# A nanobody against the putative transcriptional regulator AlpA

Target, the putative DNA-binding regulator AlpA from Actinomycetes: MAAATKSRPRPGYANTDQAAAYLGVAKQTLANWRSTGRGPKFSRRGRVVRYRWADLDAWMAGEQR

Starting nanobody: QVQLQESGGGLVQAGGSLRLSCAASGTASRDYYGGWYRQAPGKQREWVASISPVGNSVYADFVKGRFTISRDNAKNTVFLQMNSLKPEDTAVYYCNRRPPGYSRSEGPWGKGTQVTVSS

The two are predicted to dock like this:
């Protein structure tokens, strides 16, 4: 089986470029989501924005209700 | 408006495989997260897998390694390849689509397809 299937969330953080590529959206879209309260959870330390890979996966899964 | 139709379910012996399809009509948009869910009698619907507009995928812990979600944008179809099926996989399987900016699906749910796995 050659498919690149993720079995579990990888540890660590993605920067905005990595998150955008992973989610399939533009970086500006992620920035807009941060300012409007949409999108995956993120953390901000100074000027640096980071996304936990687990939180990107949770956003892809969506709310389960 | 998008309408979704699941297919590919059926009766299969444990250890067997099935490939579910979720075909959409009425749009050519690729800007969505595709999703599969399942619901067994007496249980809540549970998330199985999702796939991003660019083909990255995530899986619920209980199905990782056995199922593969994929998409064919030319056919406007999302698939779920289910291998190594177990009796506990017995459920009605539903698909959906979610625009990337929404925390839950606004798109239509499919009608569902029954998967029954016998020992």
């Amino acid at each position: 089986m050659a498919a690149a299937t993720k079995s579990r969330p990888r540890p660590g953080y993605a920067n905005t470029d990595q998150a955008a590529a992973y989610l399939g959206v533009a970086k500006q879209t992620l920035a807009n989501w941060r300012s409007t309260g949409r999108g995956p959870k993120f953390s901000r330390r100074g000027r640096v924005v980071r996304y936990r890979w687990a939180d990107l996966d949770a956003w892809m899964a969506g709310e389960q209700r | 408006q998008v309408q979704l139709q699941e297919s590919g379910g059926g009766l299969v012996q444990a250890g067997g495989s099935l490939r579910l399809s979720c075909a959409a009509s009425g749009t050519a948009s690729r800007d969505y997260y595709g999703g599969w869910y399942r619901q067994a009698p007496g249980k809540q619907r549970e998330w199985v897998a999702s796939i991003s507009p660019v083909g990255n995928s995530v899986y619920a812990d209980f199905v990782k390694g056995r199922f593969t979600i994929s998409r064919d944008n030319a056919k406007n179809t999302v698939f779920l390849q289910m291998n190594s099926l177990k009796p506990e996989d017995t459920a009605v399987y539903y698909c959906n689509r979610r625009p990337p900016g929404y925390s839950r699906s606004e798109g239509p749910w499919g009608k569902g397809t029954q998967v029954t796995v016998s020992s």

The site centers on target helix residues Y22, L23, W33 and D57 to A61, along with adjoining loops. The nanobody covers it with Y33 from CDR1, W47 from the framework, much of CDR2, and R98, P100 and S103 from CDR3. Numbering runs sequentially along each chain, without an antibody scheme.

All structures and outcomes here are computed, and no affinity has been measured. Each trial edits the nanobody and is compared with the parent sequence, the best design up to that point.

## CDR3 beside the target's W33

Trial 1 is P100V. The proline rests against the target's W33, and its backbone hydrogen-bonds to target W59. The edit is predicted to strengthen binding and is carried forward. Valine loses that bond but reaches target V25 as well as W33, so a branched aliphatic group probably covers this hydrophobic patch better.

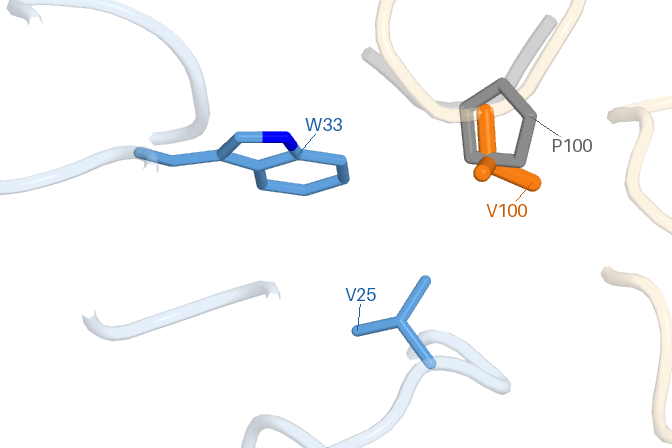
P100V beside target V25 and W33, with the old side chain gray, the new one orange and target residues blue. Only one of the repeated predictions is pictured each time, with dashes for its possible hydrogen bonds; the text follows the consensus of the predictions, so the two can differ.

Trial 2, V100Y, replaces the valine lying against target V25 and W33. It underperforms in silico. Tyrosine meets the same residues, so the contacts do not explain the loss, though the ring may be too bulky.

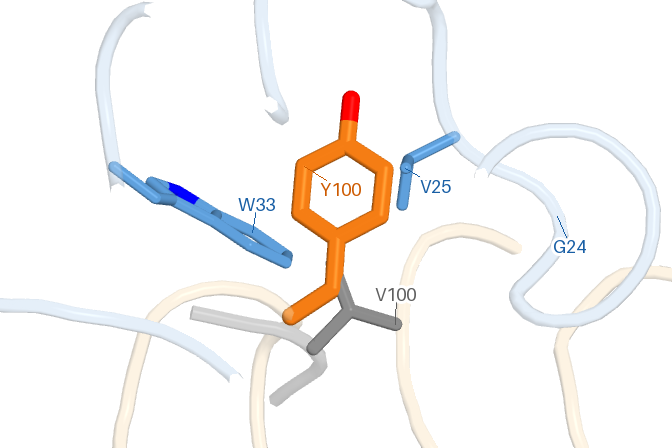
V100Y with target G24, V25 and W33.

## The rim of the interface

Trial 3 makes Y59R in CDR2, where the tyrosine leans on the target's K6. The change is predicted to be neutral and is not kept. Arginine finds no stable partner, suggesting that the lysine contact contributes little.

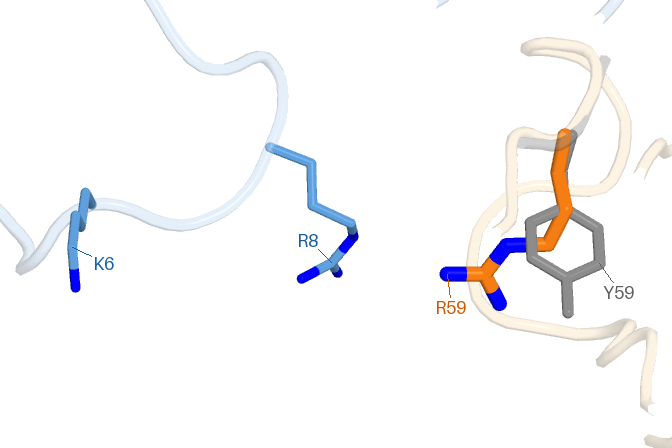
Y59R near target K6 and R8.

Trial 4 combines S57W and R104Y. The serine grazes target K6, Y22 and M60, and the arginine grazes target E63 and R65. Together the edits are predicted to be deleterious. Tryptophan makes only glancing contacts, while tyrosine settles against E63 and R65. Nanobody Y59 picks up target S7, but W47 loses target Q64 and S103 no longer nestles against E63. The added bulk may disturb its neighbors.

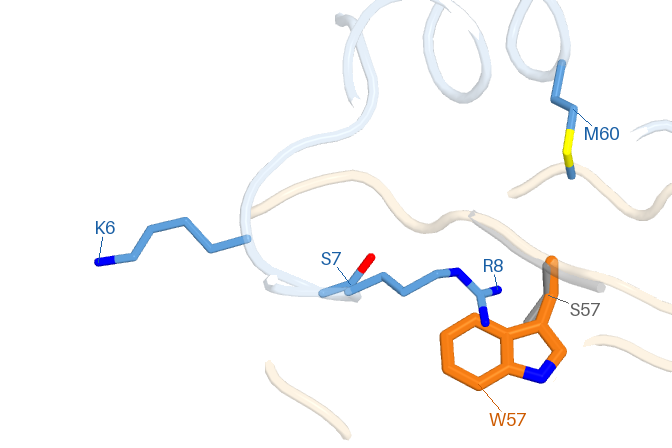
S57W with target K6, S7, R8 and M60.

Trial 5 pairs G101Y with R104N. The glycine backbone hydrogen-bonds to target R38, and the arginine again only skims E63 and R65. This design underperforms in silico. Tyrosine trades the R38 bond for contact with target T29, and asparagine has no lasting partner. Nanobody S103 and W47 come away from target E63 and Q64, respectively, so a looser hold on the target's tail is a plausible cause.

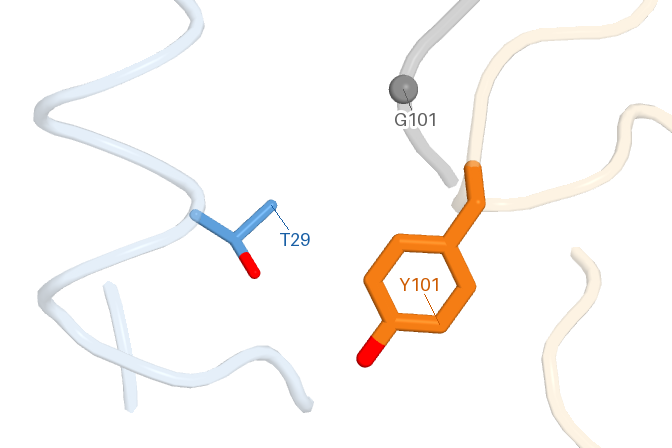
G101Y near target T29, with the old binder overlaid on the new pose.

## The hydrogen-bonded face

In trial 6, N56V accompanies S103N. The asparagine lies against target Y22 and bonds to its backbone. The serine sits against target W59 and E63, bonding to E63 through both backbone and side chain. The pair is predicted to weaken binding greatly. Valine keeps the Y22 contact but cannot supply the side-chain bond, while N103 leaves E63 for target R38, G39 and W59. The pose shifts, nanobody Y37 bonds to the backbone of target A61, and W47 loses Q64. The new bonds apparently fail to replace the old ones.

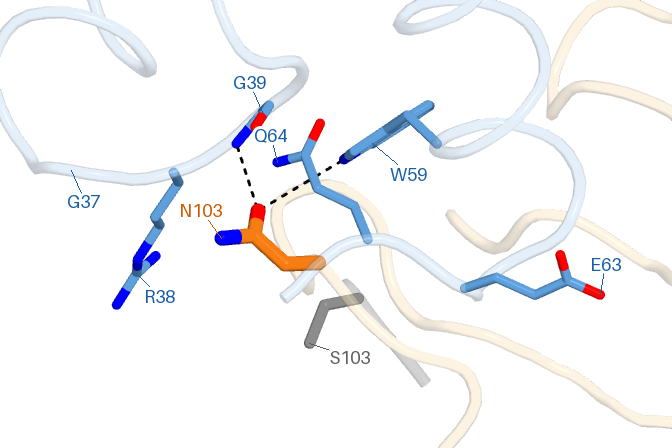
S103N with target R38, G39, W59 and E63.

Trial 7 makes Y33A and R98Y. The tyrosine bonds to the target's L23 backbone and lies against W59 and M60, whose backbones accept hydrogen bonds from the arginine. This variant underperforms badly in silico. No reliable complex emerges, so there are no new contacts to read. Removing both sets of backbone anchors is the likely reason, though their shares cannot be separated.

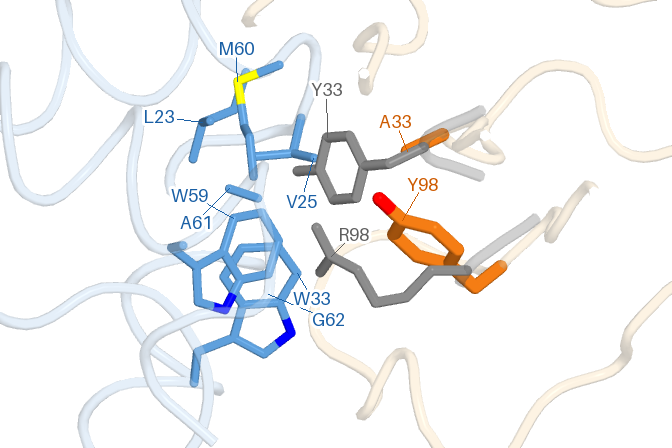
Y33A and R98Y with target L23, W33, W59 and M60.

Trial 8 trims CDR2 with S50G and V58A. The serine bonds to the target's M60 backbone, and the valine covers target D57, M60 and A61. The result is predicted to be strongly deleterious. Glycine has no hydroxyl for the bond, and alanine falls short of A61. Nanobody S57 gains a backbone bond to target Y22, but W47 loses Q64 and V100 loses V25. The helix face is probably left underfilled.

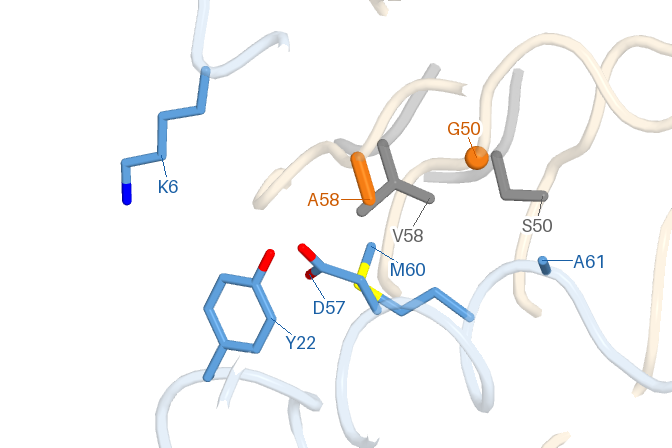
V58A and S50G with target Y22, D57, M60 and A61.

## Around the target's C-terminal helix and tail

Trial 9 brings Y102E and R104W. The tyrosine brushes target W59, and the arginine brushes E63 and R65. These edits are predicted to weaken binding sharply. Glutamate only skims target R38, and tryptophan rests on target G62. Meanwhile nanobody S103 loses its W59 contact and its backbone bond to E63, and W47 loses Q64. Even lightly engaged residues may help hold S103 in place.

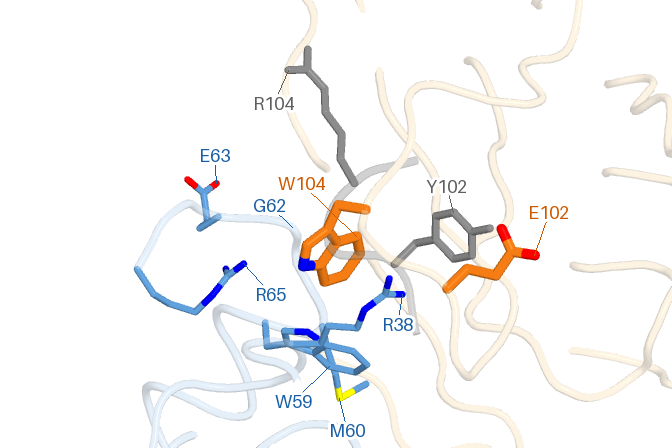
R104W and Y102E with target R38, W59, G62, E63 and R65.

Trial 10 joins V58I, at the valine covering target D57, M60 and A61, with Y102T, at the tyrosine brushing target W59. The combination is predicted to be deleterious. Both new residues keep the old partners, but nanobody S50 now touches M60 without bonding to its backbone. Isoleucine's extra carbon could alter the spacing, although the threonine may also contribute.

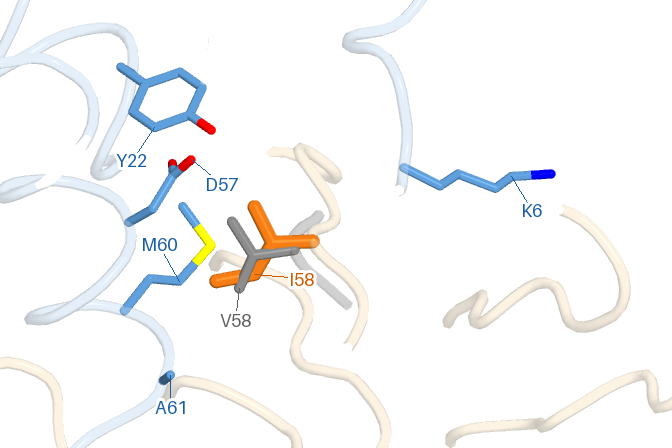
V58I against target D57, M60 and A61.

Trial 11 tests V58H with G101Y, replacing that same valine and the glycine bonded to target R38. In silico, it underperforms by a wide margin. The model cannot place the nanobody with confidence. G101Y still allowed a complex in trial 5, which casts suspicion on the larger, polar histidine without isolating it.

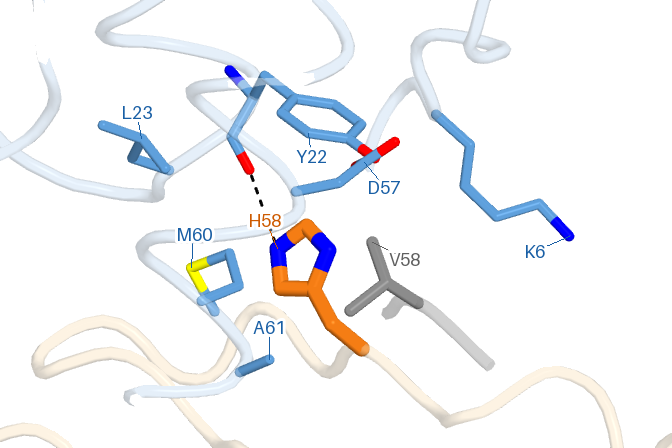
V58H with target Y22, D57, M60 and A61.

Trial 12 combines P53S and S103D. The proline rests on target G24, and the serine engages target W59 and E63. A large weakening of binding is predicted. S53 makes only faint contact with target L23 and G24, and D103 abandons its partners for the backbone of target G39. Nanobody S52 also loses M60, and V100 loses V25. Repulsion between aspartate and E63 is plausible, as is a floppier CDR2 without its proline.

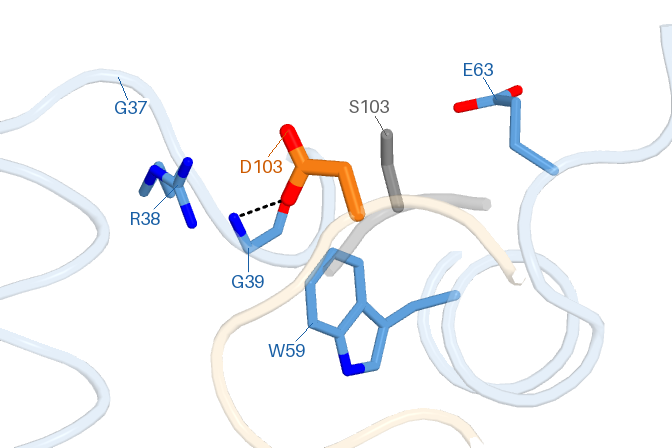
S103D with target R38, G39, W59 and E63.

## CDR2 and the tip of CDR3

Trial 13 makes S57E and G101F. The serine lies loosely by target K6, Y22 and M60, and the glycine bonds to target R38. The pair underperforms in silico. Glutamate merely grazes Y22 and M60. Phenylalanine keeps the R38 bond and reaches target T29 and W33, but nanobody V100 loses W33 and W47 loses Q64. The ring may be competing with the valine for the same surface.

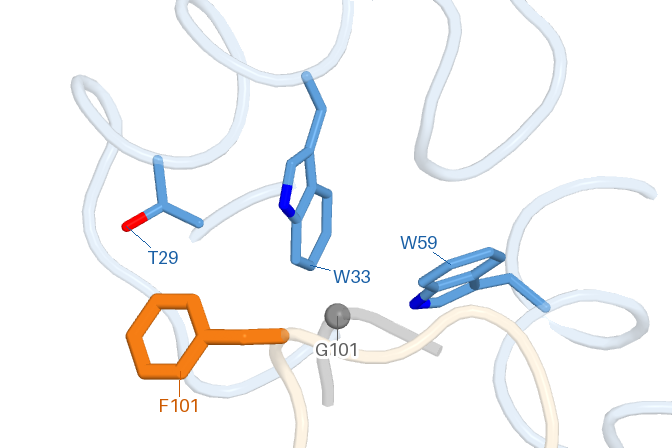
G101F with target T29, W33 and W59.

Trial 14 pairs I51V with G101N. The isoleucine has only marginal contact with target M60, and the glycine has its backbone bond to target R38. This pair is predicted to be beneficial, and both edits enter the parent sequence. V51 remains marginal. Asparagine gives up R38 and lies against target W33, while nanobody V100 gains a backbone bond to target W59. A modest side chain at 101 may seat the loop better, but neither edit is tested alone.

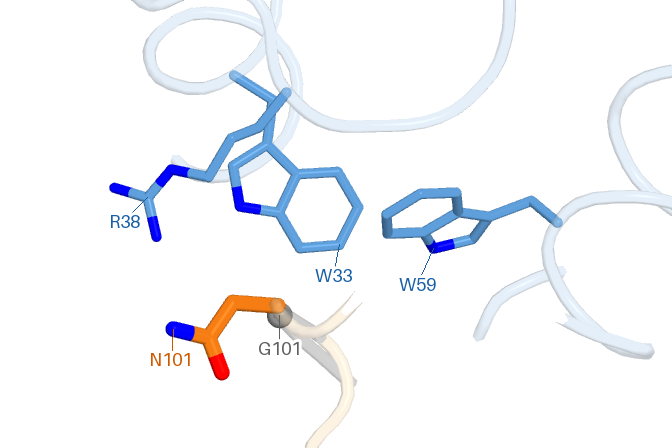
G101N with target W33, R38 and W59.

Trial 15 is S52N, at a serine tucked against the target's M60. The edit is predicted to be highly deleterious. Asparagine keeps M60, adds target L23 and bonds to the Y22 backbone, and nanobody Y33 gains a bond to target W59. These gains do not explain the outcome. There may be too little room to bury an amide comfortably.

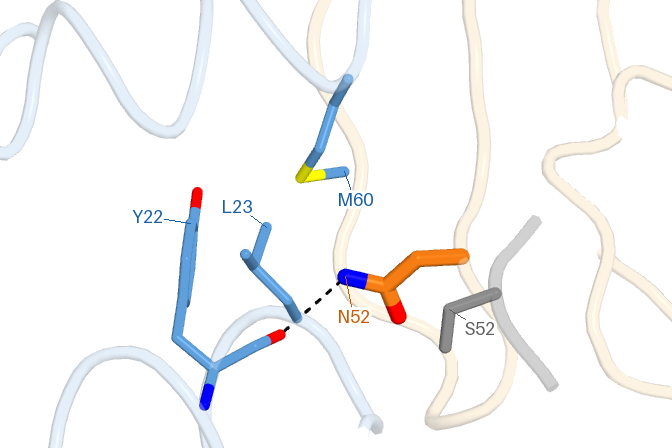
S52N among target Y22, L23 and M60.

Trial 16 couples S57T with V100P. The serine skims target Y22 and M60, while the valine contacts target V25 and W33 and bonds to W59 through its backbone. The edits are predicted to weaken binding. Both replacements retain those contacts, leaving no visible cause, though the result agrees with the preference for valine in trial 1.

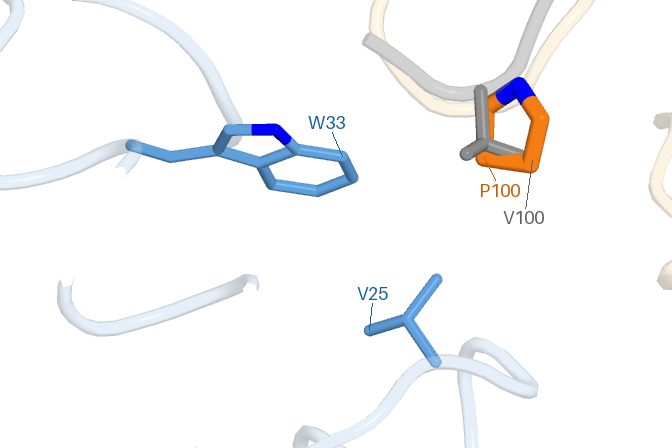
V100P beside target V25 and W33.

Trial 17, S103G, removes the side chain that sits against target W59 and E63, where the residue also forms a backbone bond with E63. The variant heavily underperforms in silico. Glycine loses these interactions and only grazes target R38, and nanobody V100 loses its bond to W59. This lone edit suggests that the serine helps organize the loop.

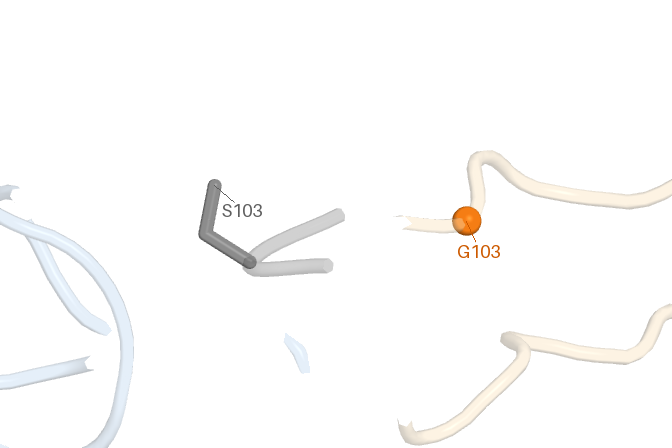
S103G, with the old binder overlaid on the new pose and no target residue near enough to draw.

## What the target asks of a binder

The best design comes from trial 14 and carries I51V, P100V and G101N. It far outperforms the start in silico, with a confidently modelled interface in which nanobody R104 also forms a salt bridge with target E63.

Final nanobody: QVQLQESGGGLVQAGGSLRLSCAASGTASRDYYGGWYRQAPGKQREWVASVSPVGNSVYADFVKGRFTISRDNAKNTVFLQMNSLKPEDTAVYYCNRRPVNYSRSEGPWGKGTQVTVSS

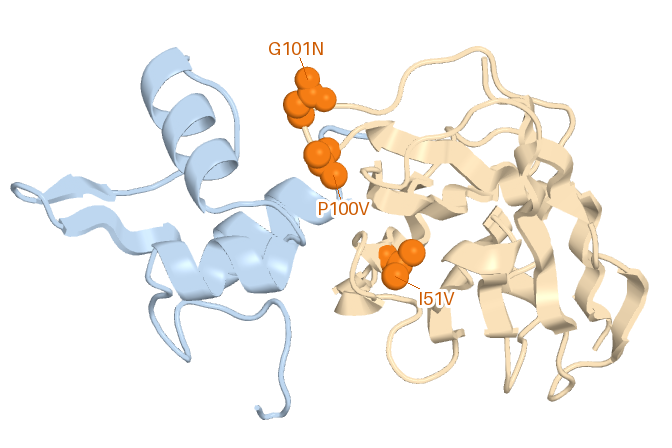
The final complex, with the target pale blue, the nanobody pale orange and side chains that differ from the start as orange spheres.

The predictions favor a binder that hydrogen-bonds to the target's exposed backbone. Nanobody Y33 does this at L23, N56 at Y22, S50 at M60, and R98 at W59 and M60, although each was changed only alongside another edit. Single edits give firmer evidence for serine at nanobody positions 52 and 103, and for valine at 100, over target V25 and W33.

Paired edits suggest keeping the nanobody's compact V58 against the target helix, P53 by target G24 and R104 near target E63, with asparagine rather than an aromatic at 101. The predictions argue against enlarging 52, putting tyrosine at 100, stripping the side chains that anchor the target's backbone, or pulling S103 away from E63. Extra contacts alone are a poor guide on this surface, where compact, well-placed side chains generally fare better.